# Editing a minibinder against an F420-dependent oxidoreductase

The target is an F420-dependent oxidoreductase family protein from Actinomycetes, possibly a single domain of it.

Target sequence: MLAALGPKVLKLSAQRSAGAHPYLTTPEHTAGARELVGNSVFLAPEHKVILTDDVDEARRIGRQTVGFYLGLRNYVNNWRRLGFGDDDVRKPGSDKLIDAVVAYGTPDAIAARLNEHLEAGADHVAIQVLGTGSDEELLRTLSGLARPLGLTPKG

Starting binder: MLEEDFEIREERDGDTTYFLVRARADDGDRELDIVFRTDSEGRVYNLSIGAPDSPIELSVDAASFLRRRSPDEVIELIRLILDALRR

Every structure and binding outcome here is computed rather than measured.

## Trial 1: Leu32Phe and Ile49Met

Each trial edits the parent, the best binder so far, which is initially the starting sequence. Its Leu32 rests on target Leu151, Thr152 and Pro153, and its Ile49 on target Leu142. Can you tell whether Leu32Phe with Ile49Met improves the predicted affinity?

Predicted affinity is steady, and the parent stays. Phe32 keeps only target Pro153, and Met49 grazes target Leu151. Both strand positions seem to tolerate other hydrophobic shapes.

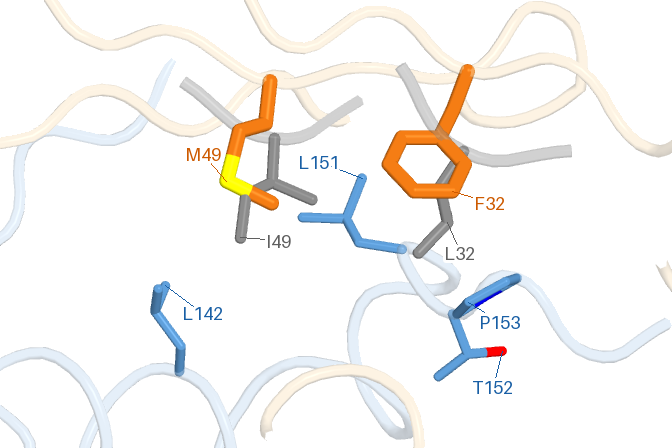
Leu32Phe and Ile49Met, with old side chains gray, new ones orange, and target Leu142 and Leu151 to Pro153 blue. In every panel, a dashed line is a polar contact in that particular model; a bond that most other predictions lack is treated as absent in the text.

## Trial 2: Glu57Leu, Leu58Pro and Leu82Tyr

Binder Glu57 pairs its backbone with target Val125 and Ile127. Binder Leu58 nestles among target Ile127, Leu142, Leu145, Ala146, Leu149 and Leu151, while Leu82 brushes target Pro153. Is the Glu57Leu, Leu58Pro, Leu82Tyr variant predicted to be the better binder?

No, it is predicted far worse, with no reliable placement on the target, and is dropped. Proline is the likeliest culprit, though not tested alone: it distorts strands and would remove a well-buried leucine.

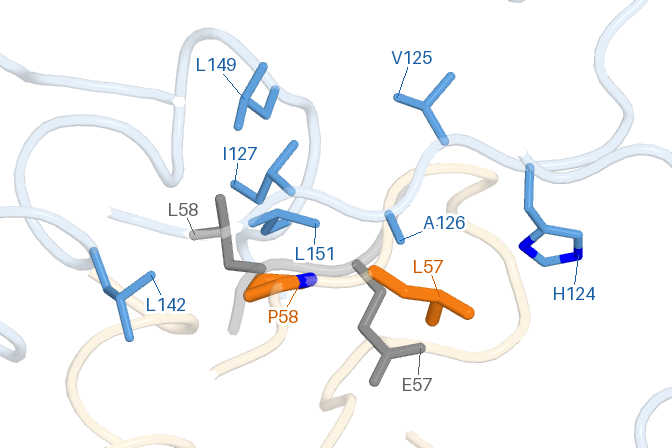
Glu57Leu and Leu58Pro beside target His124 to Ile127, Leu142, Leu149 and Leu151.

## Trial 3: Leu85Asp

Leu85, in the binder's second helix, touches target Ser143, Ala146 and Pro153, and its backbone hydrogen-bonds to target Arg147. Suppose Leu85Asp were present. Would the model predict a poorer binder?

Yes, a far poorer one, so the leucine stays. No dependable complex emerges. Aspartate probably pays heavily to shed water in this largely nonpolar niche, and cannot replace leucine's packing.

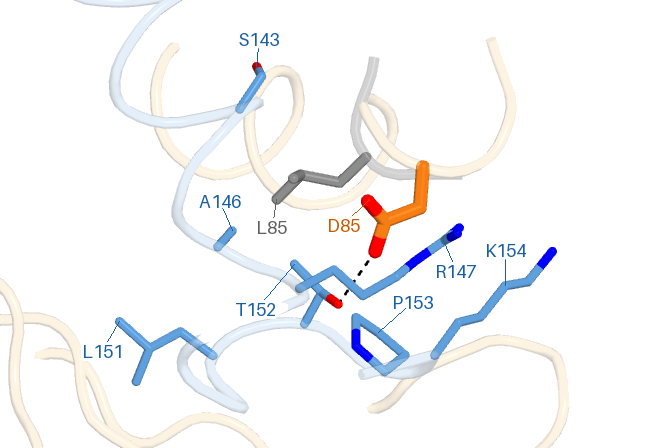
Leu85Asp with target Ser143, Ala146, Arg147 and Pro153.

## Trial 4: Arg30Glu

Binder Arg30, on a strand, hydrogen-bonds to the backbone of target Gly150 and leans on target Pro153. Does Arg30Glu improve the computed affinity?

No, computed affinity holds steady, and the parent is retained. Glu30 loses both contacts and only skims target Lys154, while binder Asp61 gains contact with target Gln128. The positive charge appears dispensable.

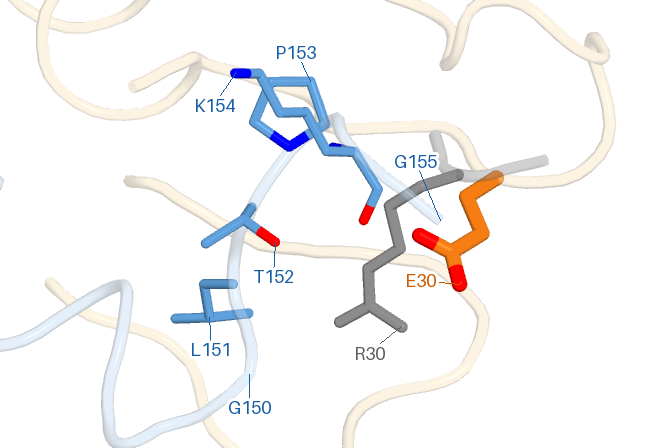
Arg30Glu beside target Gly150 to Gly155.

## Trial 5: Tyr18Trp, Leu77Ile and Leu85Gln

In the binder, Tyr18 has no lasting target contact, Leu77 meets target Asp135, and Leu85 fills its niche by target Ala146. Is the Tyr18Trp, Leu77Ile, Leu85Gln variant predicted to bind better?

No, it is predicted far worse and is discarded. Its position on the target is uncertain. The other edits may contribute, but the result suggests that even an uncharged polar residue suits position 85 poorly.

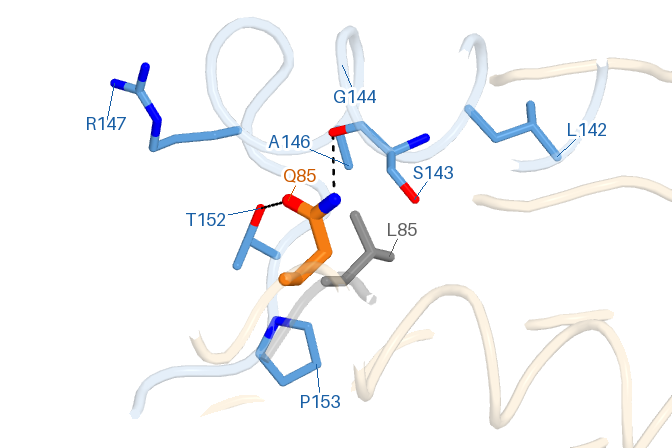
Leu85Gln with target Ser143, Ala146, Arg147 and Pro153.

## Trial 6: Leu32Met, Ala84Ser and Leu85Asn

Binder Leu32 and Leu85 both touch target Pro153, and the backbones of binder Ala84 and Leu85 bond to target Arg147. Suppose Leu32Met, Ala84Ser and Leu85Asn were present. Would predicted binding be poorer?

Yes, predicted binding is far poorer, and the parent stands. The model finds no convincing docking. Another polar replacement for Leu85 is a plausible cause, although the three effects cannot be separated.

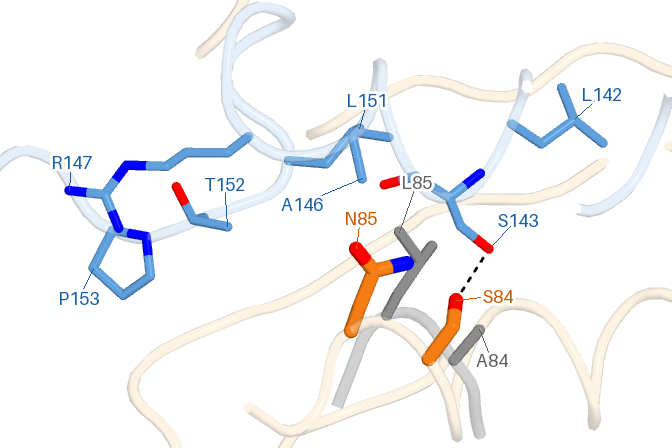
Leu85Asn and Ala84Ser near target Ser143, Ala146, Arg147 and Pro153.

## Trial 7: Ile81Leu, Leu82Val and Leu85Arg

Along the binder's second helix, Ile81 touches target Leu139 and Leu142, Leu82 grazes target Pro153, and Leu85 meets target Ser143, Ala146 and Pro153. Can you tell whether Ile81Leu, Leu82Val and Leu85Arg improve the modelled affinity?

Modelled affinity drops sharply, and the variant is set aside. There is no trustworthy bound structure. Two edits are conservative, so suspicion falls on Arg85, which would bring charge into the niche, near target Arg147.

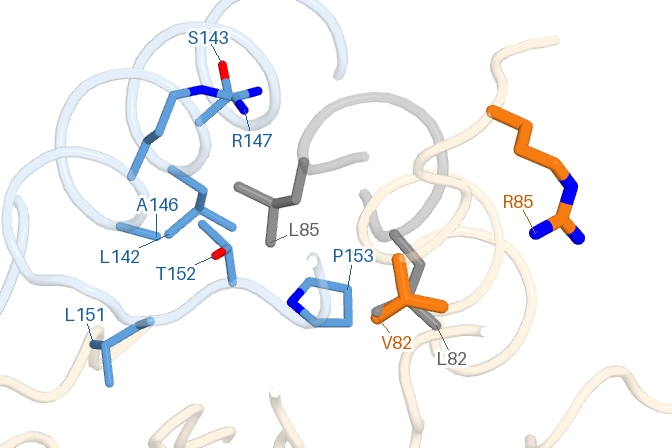
Leu85Arg and Leu82Val laid onto the parent's pose, near target Ser143, Ala146, Arg147 and Pro153.

## Trial 8: Glu11Lys and Pro55Tyr

Binder Glu11 makes no persistent target contact. Pro55, in a binder loop, touches target Leu118 and pairs its backbone with target Val125. Is the Glu11Lys, Pro55Tyr variant predicted to be the better binder?

No, it is predicted comparable and is not kept. Tyr55 preserves both contacts, suggesting that backbone placement matters more here than side-chain size.

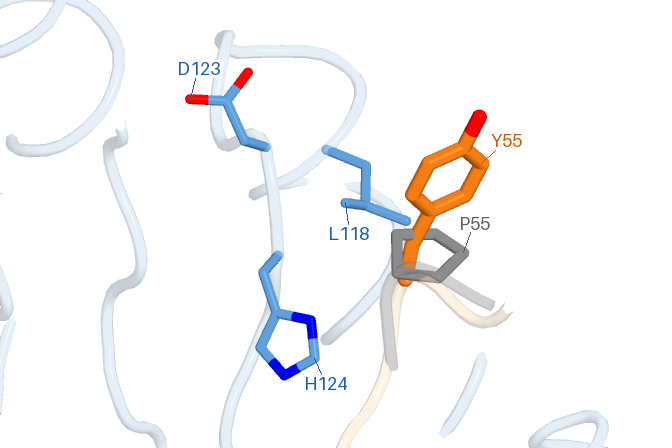
Pro55Tyr beside target Leu118, Asp123 and His124.

## Trial 9: Ile81Leu

Binder Ile81 lies against Leu139 and Leu142 of a target helix. Suppose Ile81Leu alone were present. Would the model predict a poorer binder?

No, it predicts a better one, which becomes the parent. Leu81 contacts target Leu142 and Ser143, and binder Leu85 gains target Thr152. Leucine branches farther from the backbone and favors helices, which may improve the fit. This edit is therefore unlikely to explain trial 7.

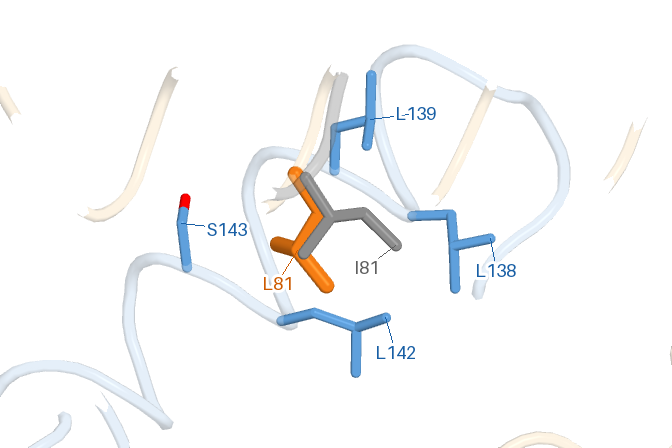
Ile81Leu against target Leu138, Leu139, Leu142 and Ser143.

## Trial 10: Ser59Met and Phe65Ile

Binder Ser59 pairs with target Ile127 and Val129, and its hydroxyl bonds to the Ile127 backbone. Phe65, in the binder's first helix, touches target Gly133 and Leu138. Do Ser59Met and Phe65Ile improve the predicted affinity?

No, predicted affinity is steady, so neither is adopted. Met59 keeps the backbone pairing, and Ile65 meets target Ser134 instead. The hydroxyl seems unnecessary while the strands stay paired.

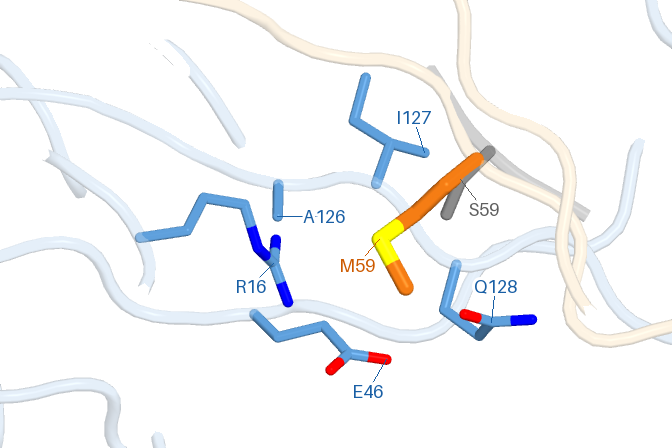
Ser59Met with target Arg16, Glu46 and Ala126 to Gln128.

## Trial 11: Ser54Asn

Ser54, in a binder loop, only just reaches target His124 and Leu151. Is the Ser54Asn variant predicted to bind better?

No, it is predicted comparable, and the parent remains. Asn54 hydrogen-bonds to the backbone of target Leu149 and rests on target Leu151. The new bond may do little more than replace one with water.

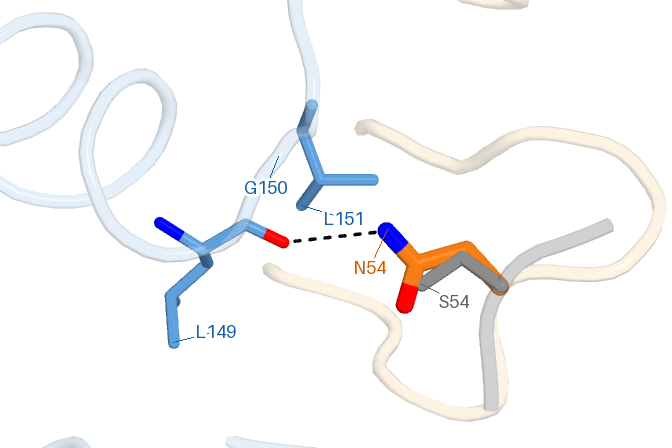
Ser54Asn beside target Leu149, Gly150 and Leu151.

## Trial 12: Phe65Trp and Ala84Leu

Binder Phe65 touches target Gly133 and Leu138, while Ala84 offers only a backbone bond to target Arg147. Suppose Phe65Trp and Ala84Leu were present. Would binding be expected to weaken?

No, it is expected to strengthen, and both edits carry forward. Trp65 covers target Gly133, Ser134, Asp135 and Leu138, and hydrogen-bonds to the backbone of target Thr132, which phenylalanine's ring cannot do. Leu84 keeps its backbone bond and adds target Ser143. Either larger side chain could account for the gain.

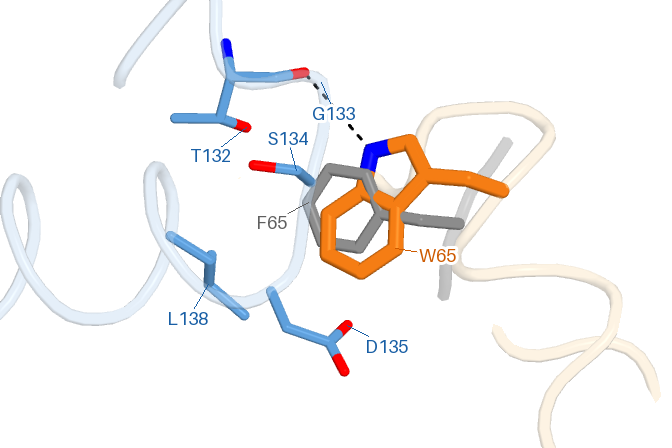
Phe65Trp against target Thr132 to Asp135 and Leu138.

## Trial 13: Ala25Leu, Ile49Met and Ile56Phe

On the binder's strands, Ala25 shares a backbone bond with target Pro153 and touches target Lys154, Ile49 meets target Leu142, and Ile56 contacts target Ile127 and Leu149. Can you tell whether Ala25Leu, Ile49Met and Ile56Phe improve the computed affinity?

Computed affinity improves, and all three enter the parent. Phe56 keeps its predecessor's partners and adds target Leu114, Asn115, Leu118 and Val125. Leu25 simply rests on target Pro153, and Met49 on target Leu142. The ring's fuller occupation of a hydrophobic pocket is the likeliest reason, though no variant isolates it.

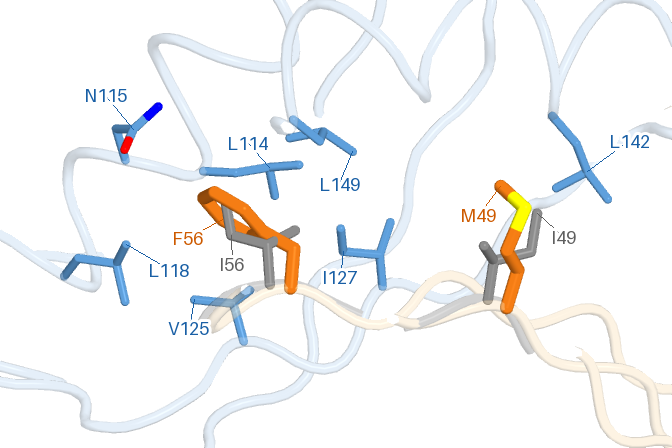
Ile56Phe and Ile49Met among target Leu114, Leu118, Val125, Ile127, Leu142 and Leu149.

## Trial 14: Arg30Phe, Ser54Asn and Ser59Gln

Binder Arg30 bonds to the backbone of target Gly150 but now sits near the like charge of target Lys154. Binder Ser54 and Ser59 bond to the backbones of target Leu149 and Ile127, respectively. Is the Arg30Phe, Ser54Asn, Ser59Gln variant predicted to be the better binder?

Yes, it is predicted better and becomes the parent. Phe30 lies along target Leu151 to Pro153, Asn54 bonds to the backbones of target Leu149 and Gly150, and Gln59 maintains the strand pairing. Added packing and relief of repulsion may combine, but credit is uncertain; Ser54Asn alone is neutral in trial 11.

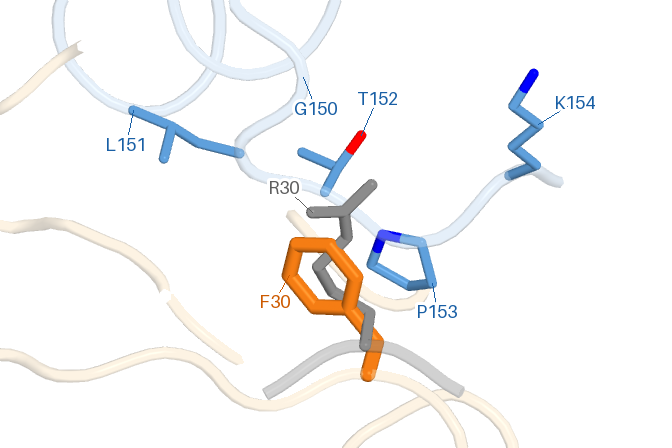
Arg30Phe beside target Gly150 to Lys154.

## Trial 15: Phe30Gly, Leu58Ile and Asp61Asn

In the binder, Phe30 covers target Leu151 to Pro153, Leu58 contacts target Ile127, Leu142, Leu145, Leu149 and Leu151, and Asp61 touches target Gln128. Suppose Phe30Gly, Leu58Ile and Asp61Asn were present. Would the model predict a poorer binder?

No, it predicts one about as good, and the parent stays. Gly30 has no stable contact, Ile58 loses target Ile127 and Leu142, and Asn61 hardly reaches target Gln128. New backbone bonds from binder Arg24 and Asp26 to target Lys154 and Thr152 may compensate. Phe30 thus appears not to be essential.

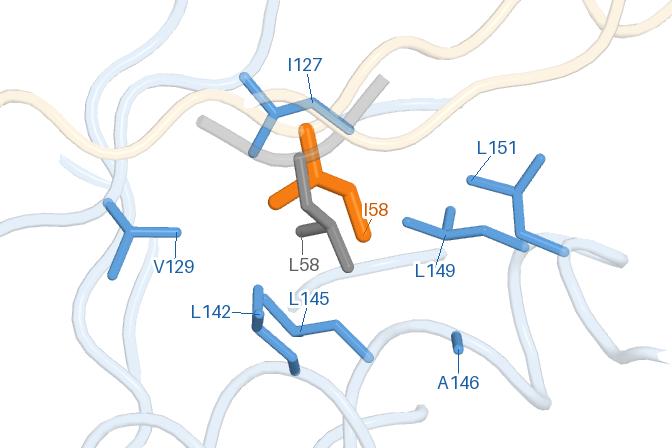
Leu58Ile among target Ile127, Leu142, Leu145, Leu149 and Leu151.

## Trial 16: Phe30Thr, Trp65Glu and Arg69Tyr

Binder Phe30 rests on target Leu151 to Pro153, Trp65 spans target Thr132 to Asp135 and Leu138, and Arg69 forms a salt bridge with that aspartate. Do Phe30Thr, Trp65Glu and Arg69Tyr improve the predicted affinity?

No, predicted affinity drops, and the edits are rejected. Thr30 and Glu65 scarcely meet the target, while Tyr69 replaces the salt bridge with a hydrogen bond and packing. Since position 30 tolerates other residues, the likelier causes are losing the tryptophan and making the binder more negative near target Asp135.

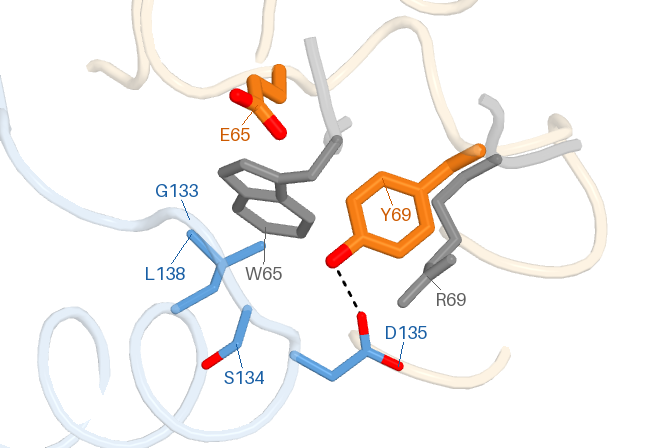
Trp65Glu and Arg69Tyr near target Gly133 to Asp135 and Leu138, with the parent laid onto the variant's pose.

## Trial 17: Thr38Val

Thr38, on a binder strand, has no regular contact with the target. Is the Thr38Val variant predicted to bind better?

No, it is predicted comparable, and threonine stays. Val38 does not engage the target either, which probably explains why this similarly sized replacement matters little.

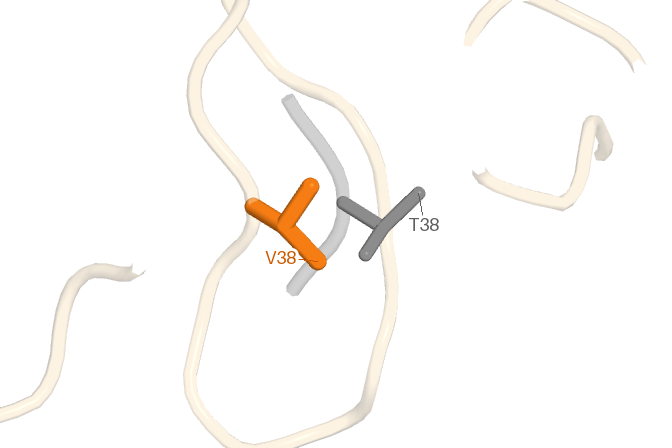
Thr38Val, with no target residue close enough to be drawn.

## Trial 18: Glu7Lys and Met49Leu

Binder Glu7 has no sustained target contact, and Met49 touches target Leu142. Suppose Glu7Lys and Met49Leu were present. Would modelled binding be poorer?

No, modelled binding is about as good as before, and the parent is kept. Lys7 finds no steady partner, and Leu49 only brushes target Leu151. As in trial 1, this position's contact with target Leu142 seems expendable.

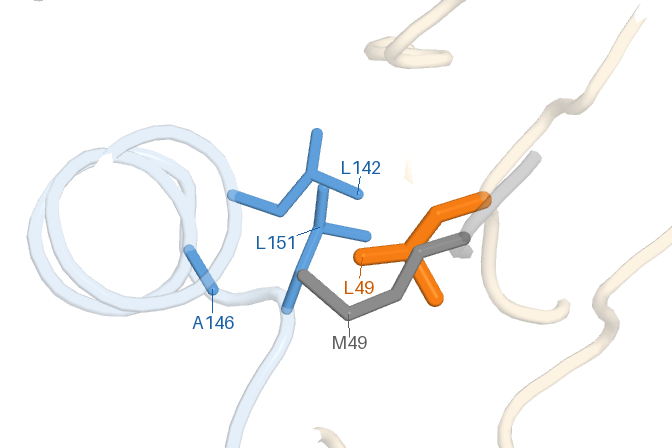
Met49Leu near target Leu142, Ala146 and Leu151.

## The resulting design

The best design overall comes from trial 14 and is predicted to bind far better than the start, with a confidently modelled interface. It carries Ala25Leu, Arg30Phe, Ile49Met, Ser54Asn, Ile56Phe, Ser59Gln, Phe65Trp, Ile81Leu and Ala84Leu.

Final binder: MLEEDFEIREERDGDTTYFLVRARLDDGDFELDIVFRTDSEGRVYNLSMGAPDNPFELQVDAASWLRRRSPDEVIELIRLLLDLLRR

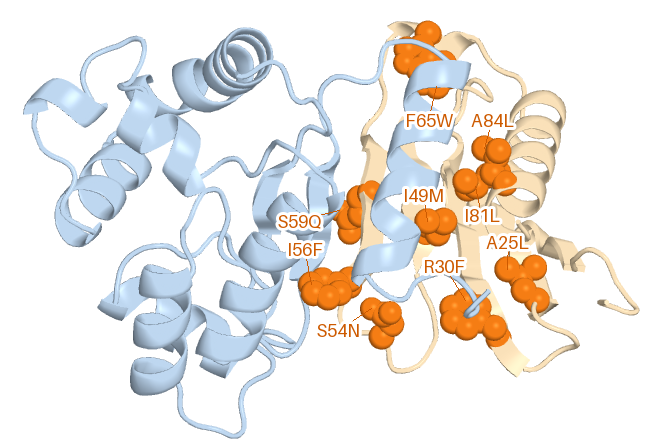
The final complex, with the target pale blue, the binder pale orange, and side chains that differ from the start as orange spheres.

## What this target wants from a binder

The predictions favor a binder whose residues 55 to 59 pair, backbone to backbone, with the target strand from Val125 to Val129. Side chains at 55 and 59 can vary. Those at 56 and 58 face a leucine-rich target surface and are best hydrophobic, with phenylalanine at 56 and leucine, or possibly isoleucine, at 58.

On the binder's second helix, the predictions favor leucine at 81 and 85, each supported by a single-edit trial. Leucine at 84 and tryptophan at 65 are supported as a pair, and the best design keeps Arg69 opposite target Asp135. Binder position 30 is permissive, while 49 accepts several aliphatic side chains.

The predictions argue against polar or charged residues at binder position 85. Less directly, because those edits come in groups, they also argue against proline in the pairing strand and against trading Trp65 and Arg69 for a more acidic surface near target Asp135.